Editing a minibinder against urease accessory protein UreD

The binder covers a patch of loops on urease accessory protein UreD from Actinomycetes, where phenylalanines and prolines lie among small residues, an aspartate and a histidine. A 93-residue minibinder, it meets this surface with its strands and an adjoining loop.

Target sequence, possibly a single domain of UreD: MTAGALHVDLIGDPAGRTRVARLVQQFPQRVTAPMYLDADDPGRAYLCVQNPSAGVFPGDRLSTRVSAGPGTRLYLTSQSATQVFAPHAGSAGDVARADFDFHVADGAVVEYVPKTVIPQASSRYRQQTAVSVETGGVFIGWESVAAGRIGHGERFRYQSYDLRTTVRCDDAVVARERTLLCPTTTDVTGAGMLGGYDYFAVMTVVAPGSAVTGLIETLRAAVTVDVLCGVSALPGDAGATVRMLAHRAPVLAAAEQALRTAAKCALARLSVPMVRM

Starting binder sequence: GKLTVVVDKDDDGDELRQEIEFDDDSDETIKKAIKKLLKNKKFQKFVKKHKGVPAVSDDGYAVRLYPKDNEIAVKLAKDGDYFKFNVKLDDDD

Predicted starting complex, target first:
């Protein structure tokens, strides 16, 4: 009874518009109808994951699967910040799990830009993300986590935040990455860790067949001055990973916009001529 | 405190709006308020029809209601605490 699911299959229509060909929604997972909000790319679908419970409960197992067919373009976000709710006072609490599975075909672009995760005191959160991209496809994913309910004075009181990502290009695993923060058992505020910053974020760019050096250089040039940021290549020339720290949410949001825009510009310049239309 | 549950119109035009007030934020008071809300048989049927319903309060409560055989499973998150319980669906109540 704690499982929820969202499965979205995308297909291009004859007018070049991305539409939802199949949708599975199992409570509490829900998503808006597709919206078309980009004047410069009128066929690009926007979907918003609705979070009517404002978060993830102890013991939840939520799945999200997106299959983006050839040439489709998706921006997927969430309605609000994702609370990872505390367990009952004095209990160990079950791990809340969110599993993501993205499949991106040739010519498709998927951007996953959810709102920030806010882990409450004693909460345990595990997110597992599988990204499978065909040569010619592009995935840009953003994940961020706050120190906690900062407005309540709650910082680094969660038990664990465990973010795991597997990248496949043309069905071959090219990278596995893990971020594990356990502030109740390890001081995460030290200089080699979170350094007193309240926000941590990772952007993952997967674009097999693209020129990685140009992407890395463009991302590094787009880094704003108010973040601590590192940009590195994914193994196998599959793309880039950006890791960053910020003190305040608006600073992080500005960095997200700048870096995501830079990635799209670099990839459009490097990848788009491969399609001879 | 007040817990407001709004279930918007579905495809059949059915709409359910419930409001339960309570004096304090004690676990027992909130659980009792939710049990009172779930005695509404139209609401019970709505929860089953939709295979689950959220209940959201502007006061910082997050509630999920799941159909479970002859019960409604309730998950409640409130101000850094969490409660899980079942409410028996009995026509004799």
């Amino acid at each position: 009874m704690t499982a929820g699911a969202l499965h979205v299959d995308l297909i291009g229509d004859p007018a070049g518009r991305t539409r939802v060909a199949r949708l599975v929604q199992q409570f509490p997972q829900r998503v808006t109808a597709p919206m078309y909000l980009d004047a410069d790319d009128p066929g690009r679908a926007y979907l918003c994951v609705q979070n009517p419970s404002a978060g993830v409960f102890p013991g939840d197992r939520l799945s999200t699967r997106v299959s983006a067919g050839p040439g489709t373009r998706l921006y997927l976000t969430s309605q609000s910040a994702t609370q990872v709710f505390a367990p009952h006072a004095g209990s160990a609490g079950d791990v809340a799990r969110a599993d993501f599975d993205f499949h991106v075909a040739d010519g498709a672009v998927v951007e996953y830009v959810p709102k920030t995760v806010i882990p409450q005191a004693s909460s345990r959160y595990r997110q597992q993300t599988a990204v499978s991209v065909e040569t010619g496809g592009v995935f840009i994913g953003w994940e961020s986590v706050a120190a906690g309910r900062i407005g309540h004075g709650e910082r680094f009181r969660y038990q664990s935040y465990d973010l795991r990502t597997t990248v496949r290009c043309d069905d071959a695993v090219v990278a596995r990455e893990r971020t594990l923060l356990c502030p109740t058992t390890t001081d995460v505020t030290g200089a080699g860790m979170l350094g007193g910053y309240d926000y941590f974020a990772v952007m993952t760019v997967v674009a097999p067949g693209s020129a990685v050096t140009g992407l890395i250089e463009t991302l590094r040039a787009a880094v704003t001055v108010d973040v601590l940021c590192g940009v590195s290549a994914l193994p196998g020339d599959a793309g880039a990973t950006v890791r960053m720290l910020a003190h305040r949410a608006p600073v992080l949001a500005a960095a997200e916009q700048a870096l995501r825009t830079a990635a799209k510009c670099a990839l459009a310049r490097l990848s788009v001529p491969m399609v001879r239309m | 405190g007040k817990l407001t549950v709004v279930v918007d119109k579905d495809d059949d035009g059915d709409e359910l709006r419930q409001e339960i007030e309570f004096d304090d934020d004690s676990d027992e008071t909130i659980k009792k308020a939710i049990k009172k809300l779930l005695k509404n048989k139209k609401f019970q049927k709505f929860v089953k029809k939709h295979k689950g319903v959220p209940a959201v309060s502007d006061d910082g409560y997050a509630v999920r209601l799941y159909p479970k055989d002859n019960e409604i499973a309730v998950k409640l998150a409130k101000d850094g605490d969490y409660f899980k319980f079942n409410v028996k669906l009995d026509d004799d109540d």

All structures and binding outcomes here are computed predictions rather than experimental measurements. Each variant is made by editing the reference, meaning the best binder design so far, and is compared with it.

1. Binder P54 rests against target F27 and P52, while binder K51 grazes F27 and binder V56 grazes P52. Does K51M/P54R/V56M outperform the reference at binding? Prediction: No, it underperforms. R54 lies against target F27, Q50 and A54 and hydrogen-bonds to the Q50 backbone, while the methionines make only glancing contact. Losing the fit against P52 may outweigh the new bond, though no edit is tested alone.

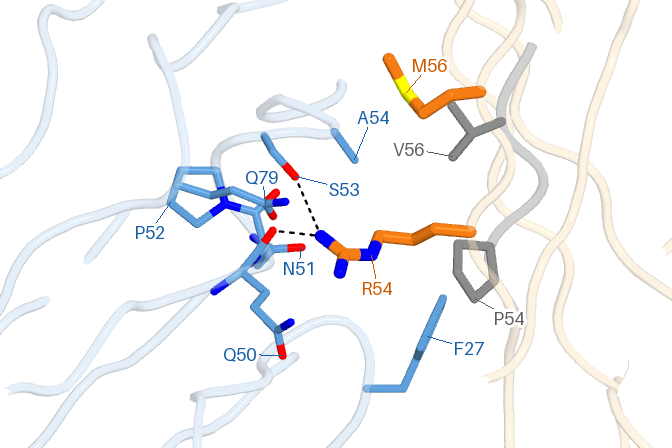
P54R and V56M, with old side chains in gray, new ones in orange and target residues including F27, Q50 and P52 in blue. The close-ups each come from a single predicted structure, whose polar contacts are dashed; the text follows the consensus of the predictions, so the two can differ.

2. Binder K75 lies against target F57 and forms a salt bridge with target D60. Binder A77 contacts target F57 and F85, and binder G52 skims target F27. Could G52F/K75F/A77L give a tighter hold? Prediction: No, a far looser hold. No reliable bound arrangement emerges. Every edit adds bulk, so crowding is a plausible cause.

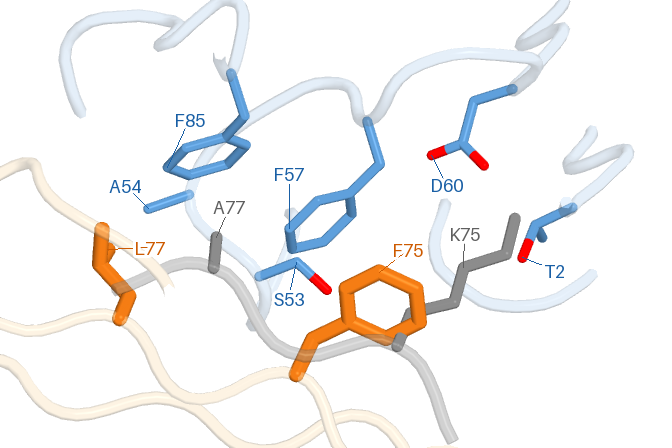
K75F and A77L near target F57, D60 and F85.

3. Binder A62 touches target F85, binder D81 packs and hydrogen-bonds with target H88 and A89, and binder F83 leans on H88. Would A62T/D81L/F83E bind better or worse than the reference? Prediction: Much worse. The binder cannot be placed with confidence. Leucine cannot make aspartate's side-chain hydrogen bonds, and glutamate puts charge where a ring was, so the loop may suffer, although threonine could also crowd F85.

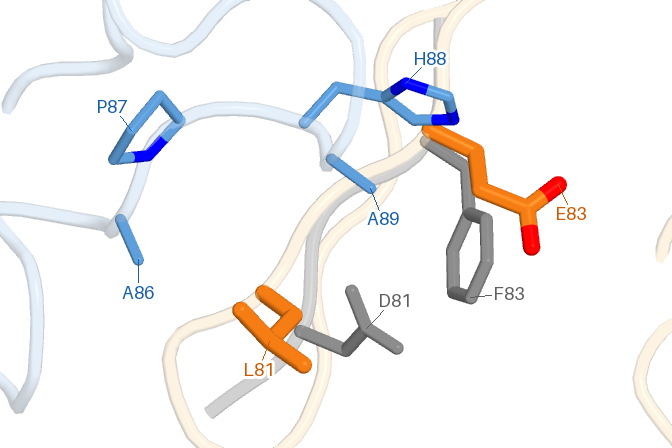
D81L and F83E beside target P87, H88 and A89.

4. Binder A62 meets target F85, binder Y66 meets target F27, and binder D81 hydrogen-bonds to target H88 and A89. Does A62H/Y66A/D81E outperform the reference? Prediction: No, it underperforms by a wide margin. Its position on the target is uncertain. Crowding by histidine, loss of the tyrosine ring and a longer acidic side chain could each contribute.

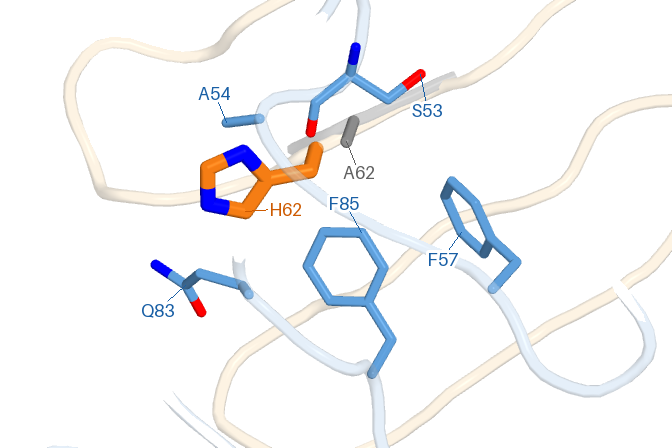
A62H among target S53, F57 and F85.

5. Binder R64 nestles among target F27, P28, S53 and F57, hydrogen-bonds to S53 and the target G55 backbone, and pairs with target D60. Binder K68 has no lasting target contact. Could R64Y/K68W tighten the hold? Prediction: No, it loosens greatly. The model yields no dependable complex. Arginine's loss is the likelier cause, since tyrosine cannot reproduce its charge and bonding pattern, but K68W is not ruled out.

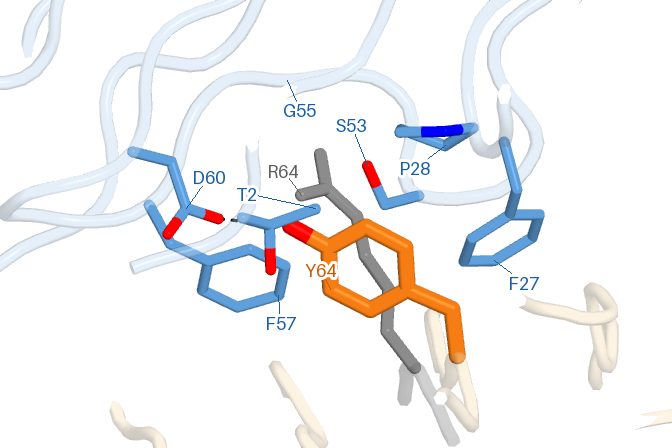
R64Y with target F27, S53, G55, F57 and D60.

6. Binder P54 sits in a strand, against target F27 and P52. Would P54A bind better or worse than the reference? Prediction: Better. Alanine keeps those contacts and adds target S53, against which binder V56 now also settles. Proline restricts the backbone and lacks an amide hydrogen, so alanine may let the strand fit more closely while staying small. P54A is carried forward.

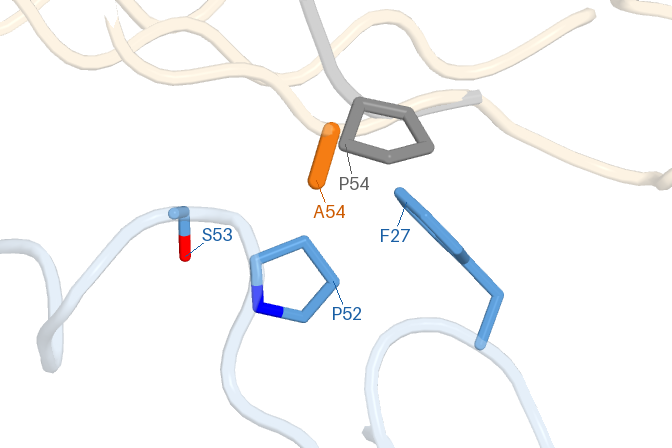
P54A beside target F27, P52 and S53.

7. Binder K51 and G52 brush target F27, while binder K75 contacts target F57 and pairs with target D60. Does K51I/G52I/K75N outperform the reference? Prediction: No, it falls far short. There is no trustworthy placement from which to read contacts. As in variant 2, replacing glycine may strain the binder's loop, though both variants also change K75.

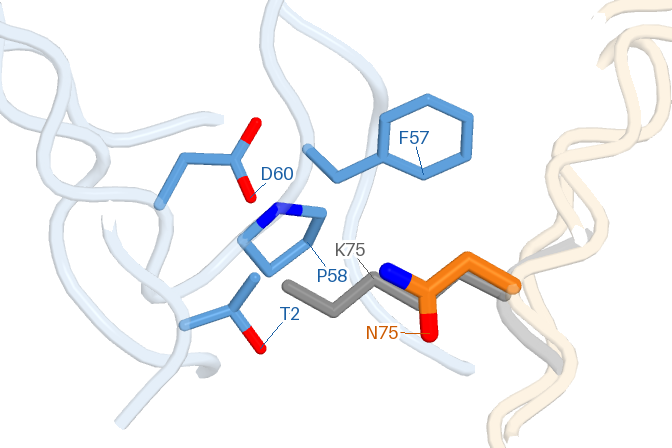
K75N, laid onto the earlier design's pose, near target F57, P58 and D60.

8. Binder K75 offers its hydrocarbon stem to target F57 and its charge to target D60. Could K75H alone give a tighter hold? Prediction: No, the hold stays similar. Histidine keeps the F57 contact without the salt bridge, and binder A62 now reaches F57 too. The bridge appears dispensable, or the added packing offsets its loss. The edit is not kept.

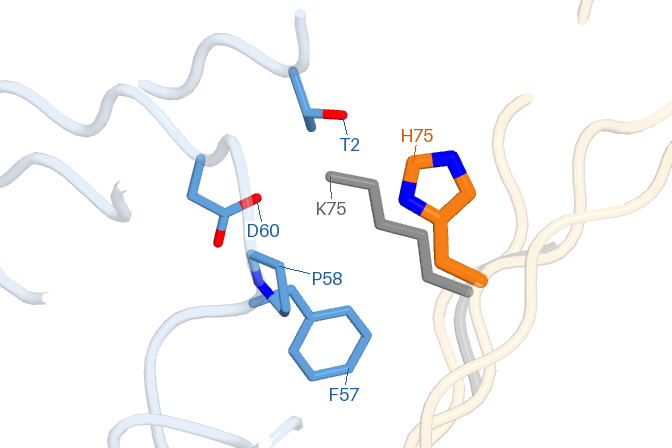
K75H with target T2, F57, P58 and D60.

9. Binder Y82 lies against target F57, P58 and P87, with a backbone hydrogen bond to target H88. Binder A77 meets target F57 and F85, and binder K51 grazes target F27. Would K51I/A77L/Y82N bind better or worse? Prediction: Far worse than the reference. The bound arrangement is unresolved. Losing the ring may cost packing, and leucine, also present in variant 2, may be too large beside the target's phenylalanines.

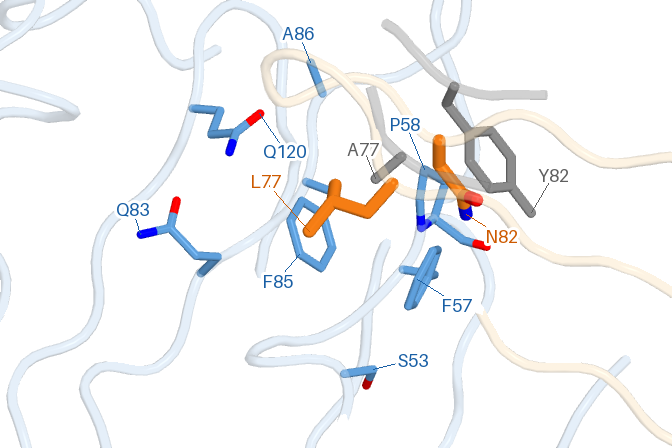
Y82N and A77L, laid onto the earlier design's pose, near target F57, P58 and F85.

10. Binder F43 sits in a helix without sustained target contact, and binder L65, in a strand, only skims target F27. Does F43L/L65F outperform the reference? Prediction: Yes, it outperforms. Neither position changes its target contacts, but binder A62 gains target F57 and binder K75 loses its bridge to target D60. Contacts at the edited sites do not explain the gain, which may come from repacking within the binder. Both edits join P54A in the reference.

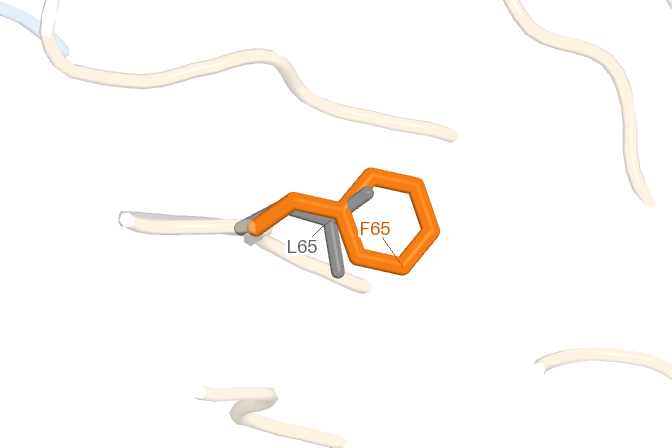
L65F, with no target residue near enough to be drawn.

11. Binder D81 rests on target H88 and hydrogen-bonds to it and to the target A89 backbone. Could D81E give a tighter hold? Prediction: No, a looser hold. Glutamate loses these interactions and merely brushes target P87. The charge is unchanged, so the extra length probably carries the carboxylate away from its partners.

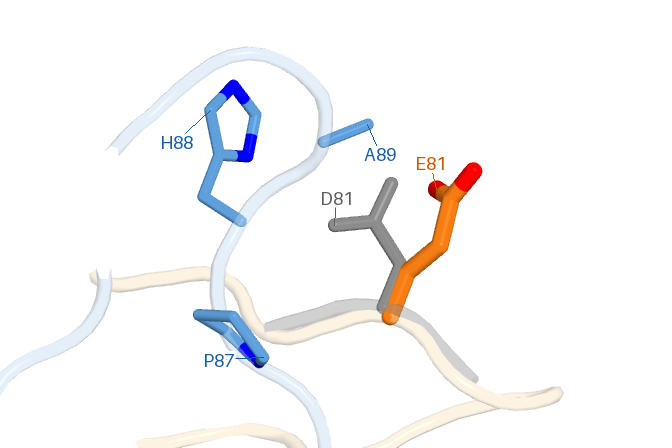
D81E beside target P87, H88 and A89.

12. Binder Y82 spans target F57, P58 and P87 and bonds through its backbone to target H88. Would Y82Q bind better or worse than the reference? Prediction: Worse. Glutamine retains F57, P58 and the backbone bond but loses P87. A flexible polar side chain probably covers this proline-rich surface less well than a broad ring.

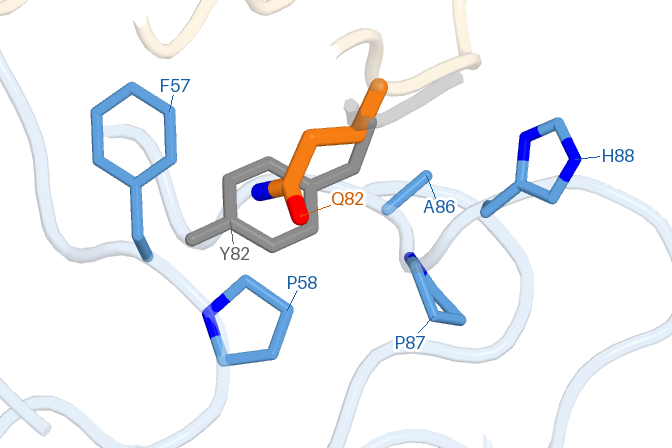
Y82Q with target F57, P58, P87 and H88.

13. Binder K75 now hydrogen-bonds to target T2 and touches target F57, while binder Y61 makes no persistent target contact. Does Y61F/K75H outperform the reference? Prediction: No, they perform alike. H75 keeps F57 but drops the T2 bond, and F61 gains no stable contact. Lysine's polar tip again seems optional. The reference is unchanged.

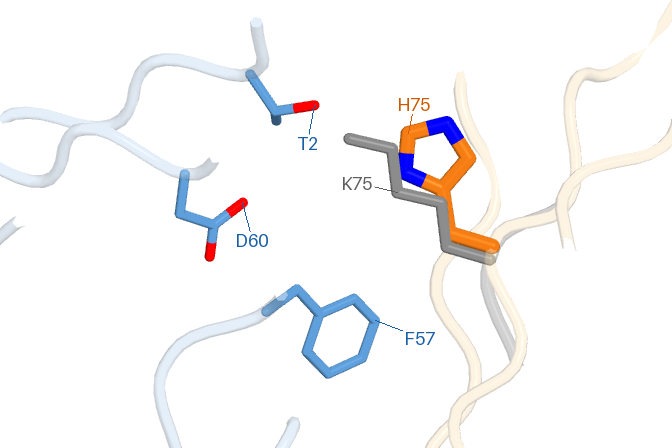
K75H near target T2, F57 and D60.

14. Binder Y66 contacts target T2 and F27. Binder Y82 covers target F57, P58 and P87, its backbone bonded to target H88. Could Y66R/Y82F tighten the hold? Prediction: No, the hold is far looser. Both new residues preserve the old contacts, and R66 adds hydrogen bonds to the backbone of target A3 and F27. Binder K75 regains its bridge to target D60, while binder R64 loses packing against target S53. The contacts do not readily explain so large a drop, though a new positive charge near R64 might disturb its fit.

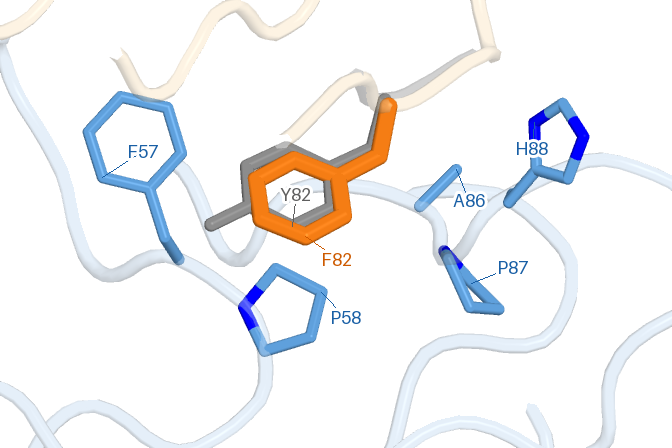
Y82F among target F57, P58, P87 and H88.

15. Binder K75 bonds to target T2 and touches target F57, binder F83 leans on target H88, and binder Y61 lacks a regular target partner. Would Y61F/K75T/F83P bind better or worse than the reference? Prediction: Better. T75 meets target M1 and F57, F61 grazes target F85, and P83 has no lasting contact. The binder G60 backbone gains a hydrogen bond to target Q120. Binder Y82 shifts from target F57 and P58 onto H88, and binder D81 loses its H88 bond. Proline may reshape the loop and threonine may suit the strand, but their effects cannot be separated. All three edits are kept.

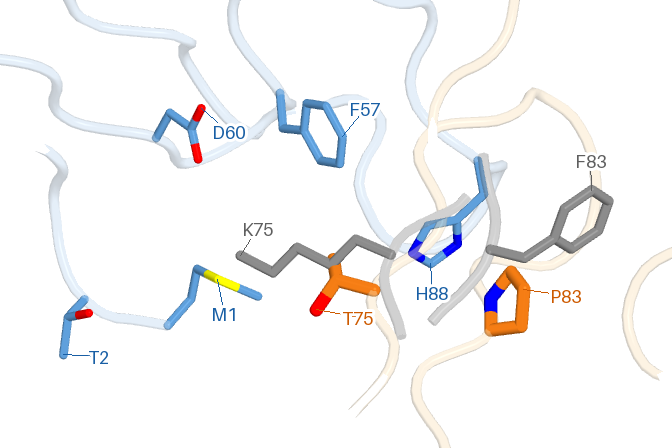
K75T and F83P with target M1, T2, F57, D60 and H88.

The best design overall is variant 15, which carries F43L/P54A/Y61F/L65F/K75T/F83P and is predicted to bind far better than the start, with a confidently modelled interface.

Final binder sequence: GKLTVVVDKDDDGDELRQEIEFDDDSDETIKKAIKKLLKNKKLQKFVKKHKGVAAVSDDGFAVRFYPKDNEIAVTLAKDGDYPKFNVKLDDDD

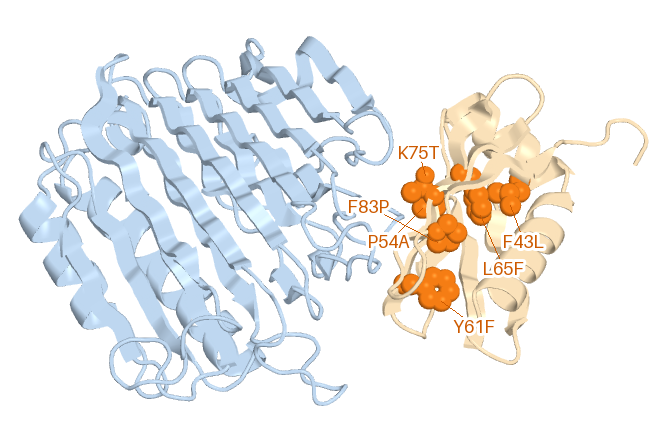
The whole final complex, with the target in pale blue, the binder in pale orange and side chains that differ from the start as orange spheres.

What does this target want from a binder? The predictions favor compact side chains around a central arginine. Binder R64 packs among target F27, P28 and F57 while bonding to target S53, G55 and D60. Alanine at binder position 54 fits target F27, P52 and S53, and is the only predicted gain traced to a single edit. Binder V56 and Y66 extend this packing, and binder A62 and A77 fit against target F57 and F85. Binder position 75 keeps contact with F57 but appears not to need a positive charge.

In the binder's loop, the predictions favor tyrosine at 82, which ends up against target H88, while the binder G80 backbone bonds to that of target A89. Binder P83 is supported only together with F61 and T75, and binder L43 and F65 only as a pair.

The predictions argue against glutamate at binder position 81 and glutamine at 82. With less certainty, because the edits come in groups, they also discourage enlarging binder G52, A54, A62 or A77 and replacing binder R64 or Y66. On this surface, a close fit appears to count for more than added hydrogen bonds or salt bridges.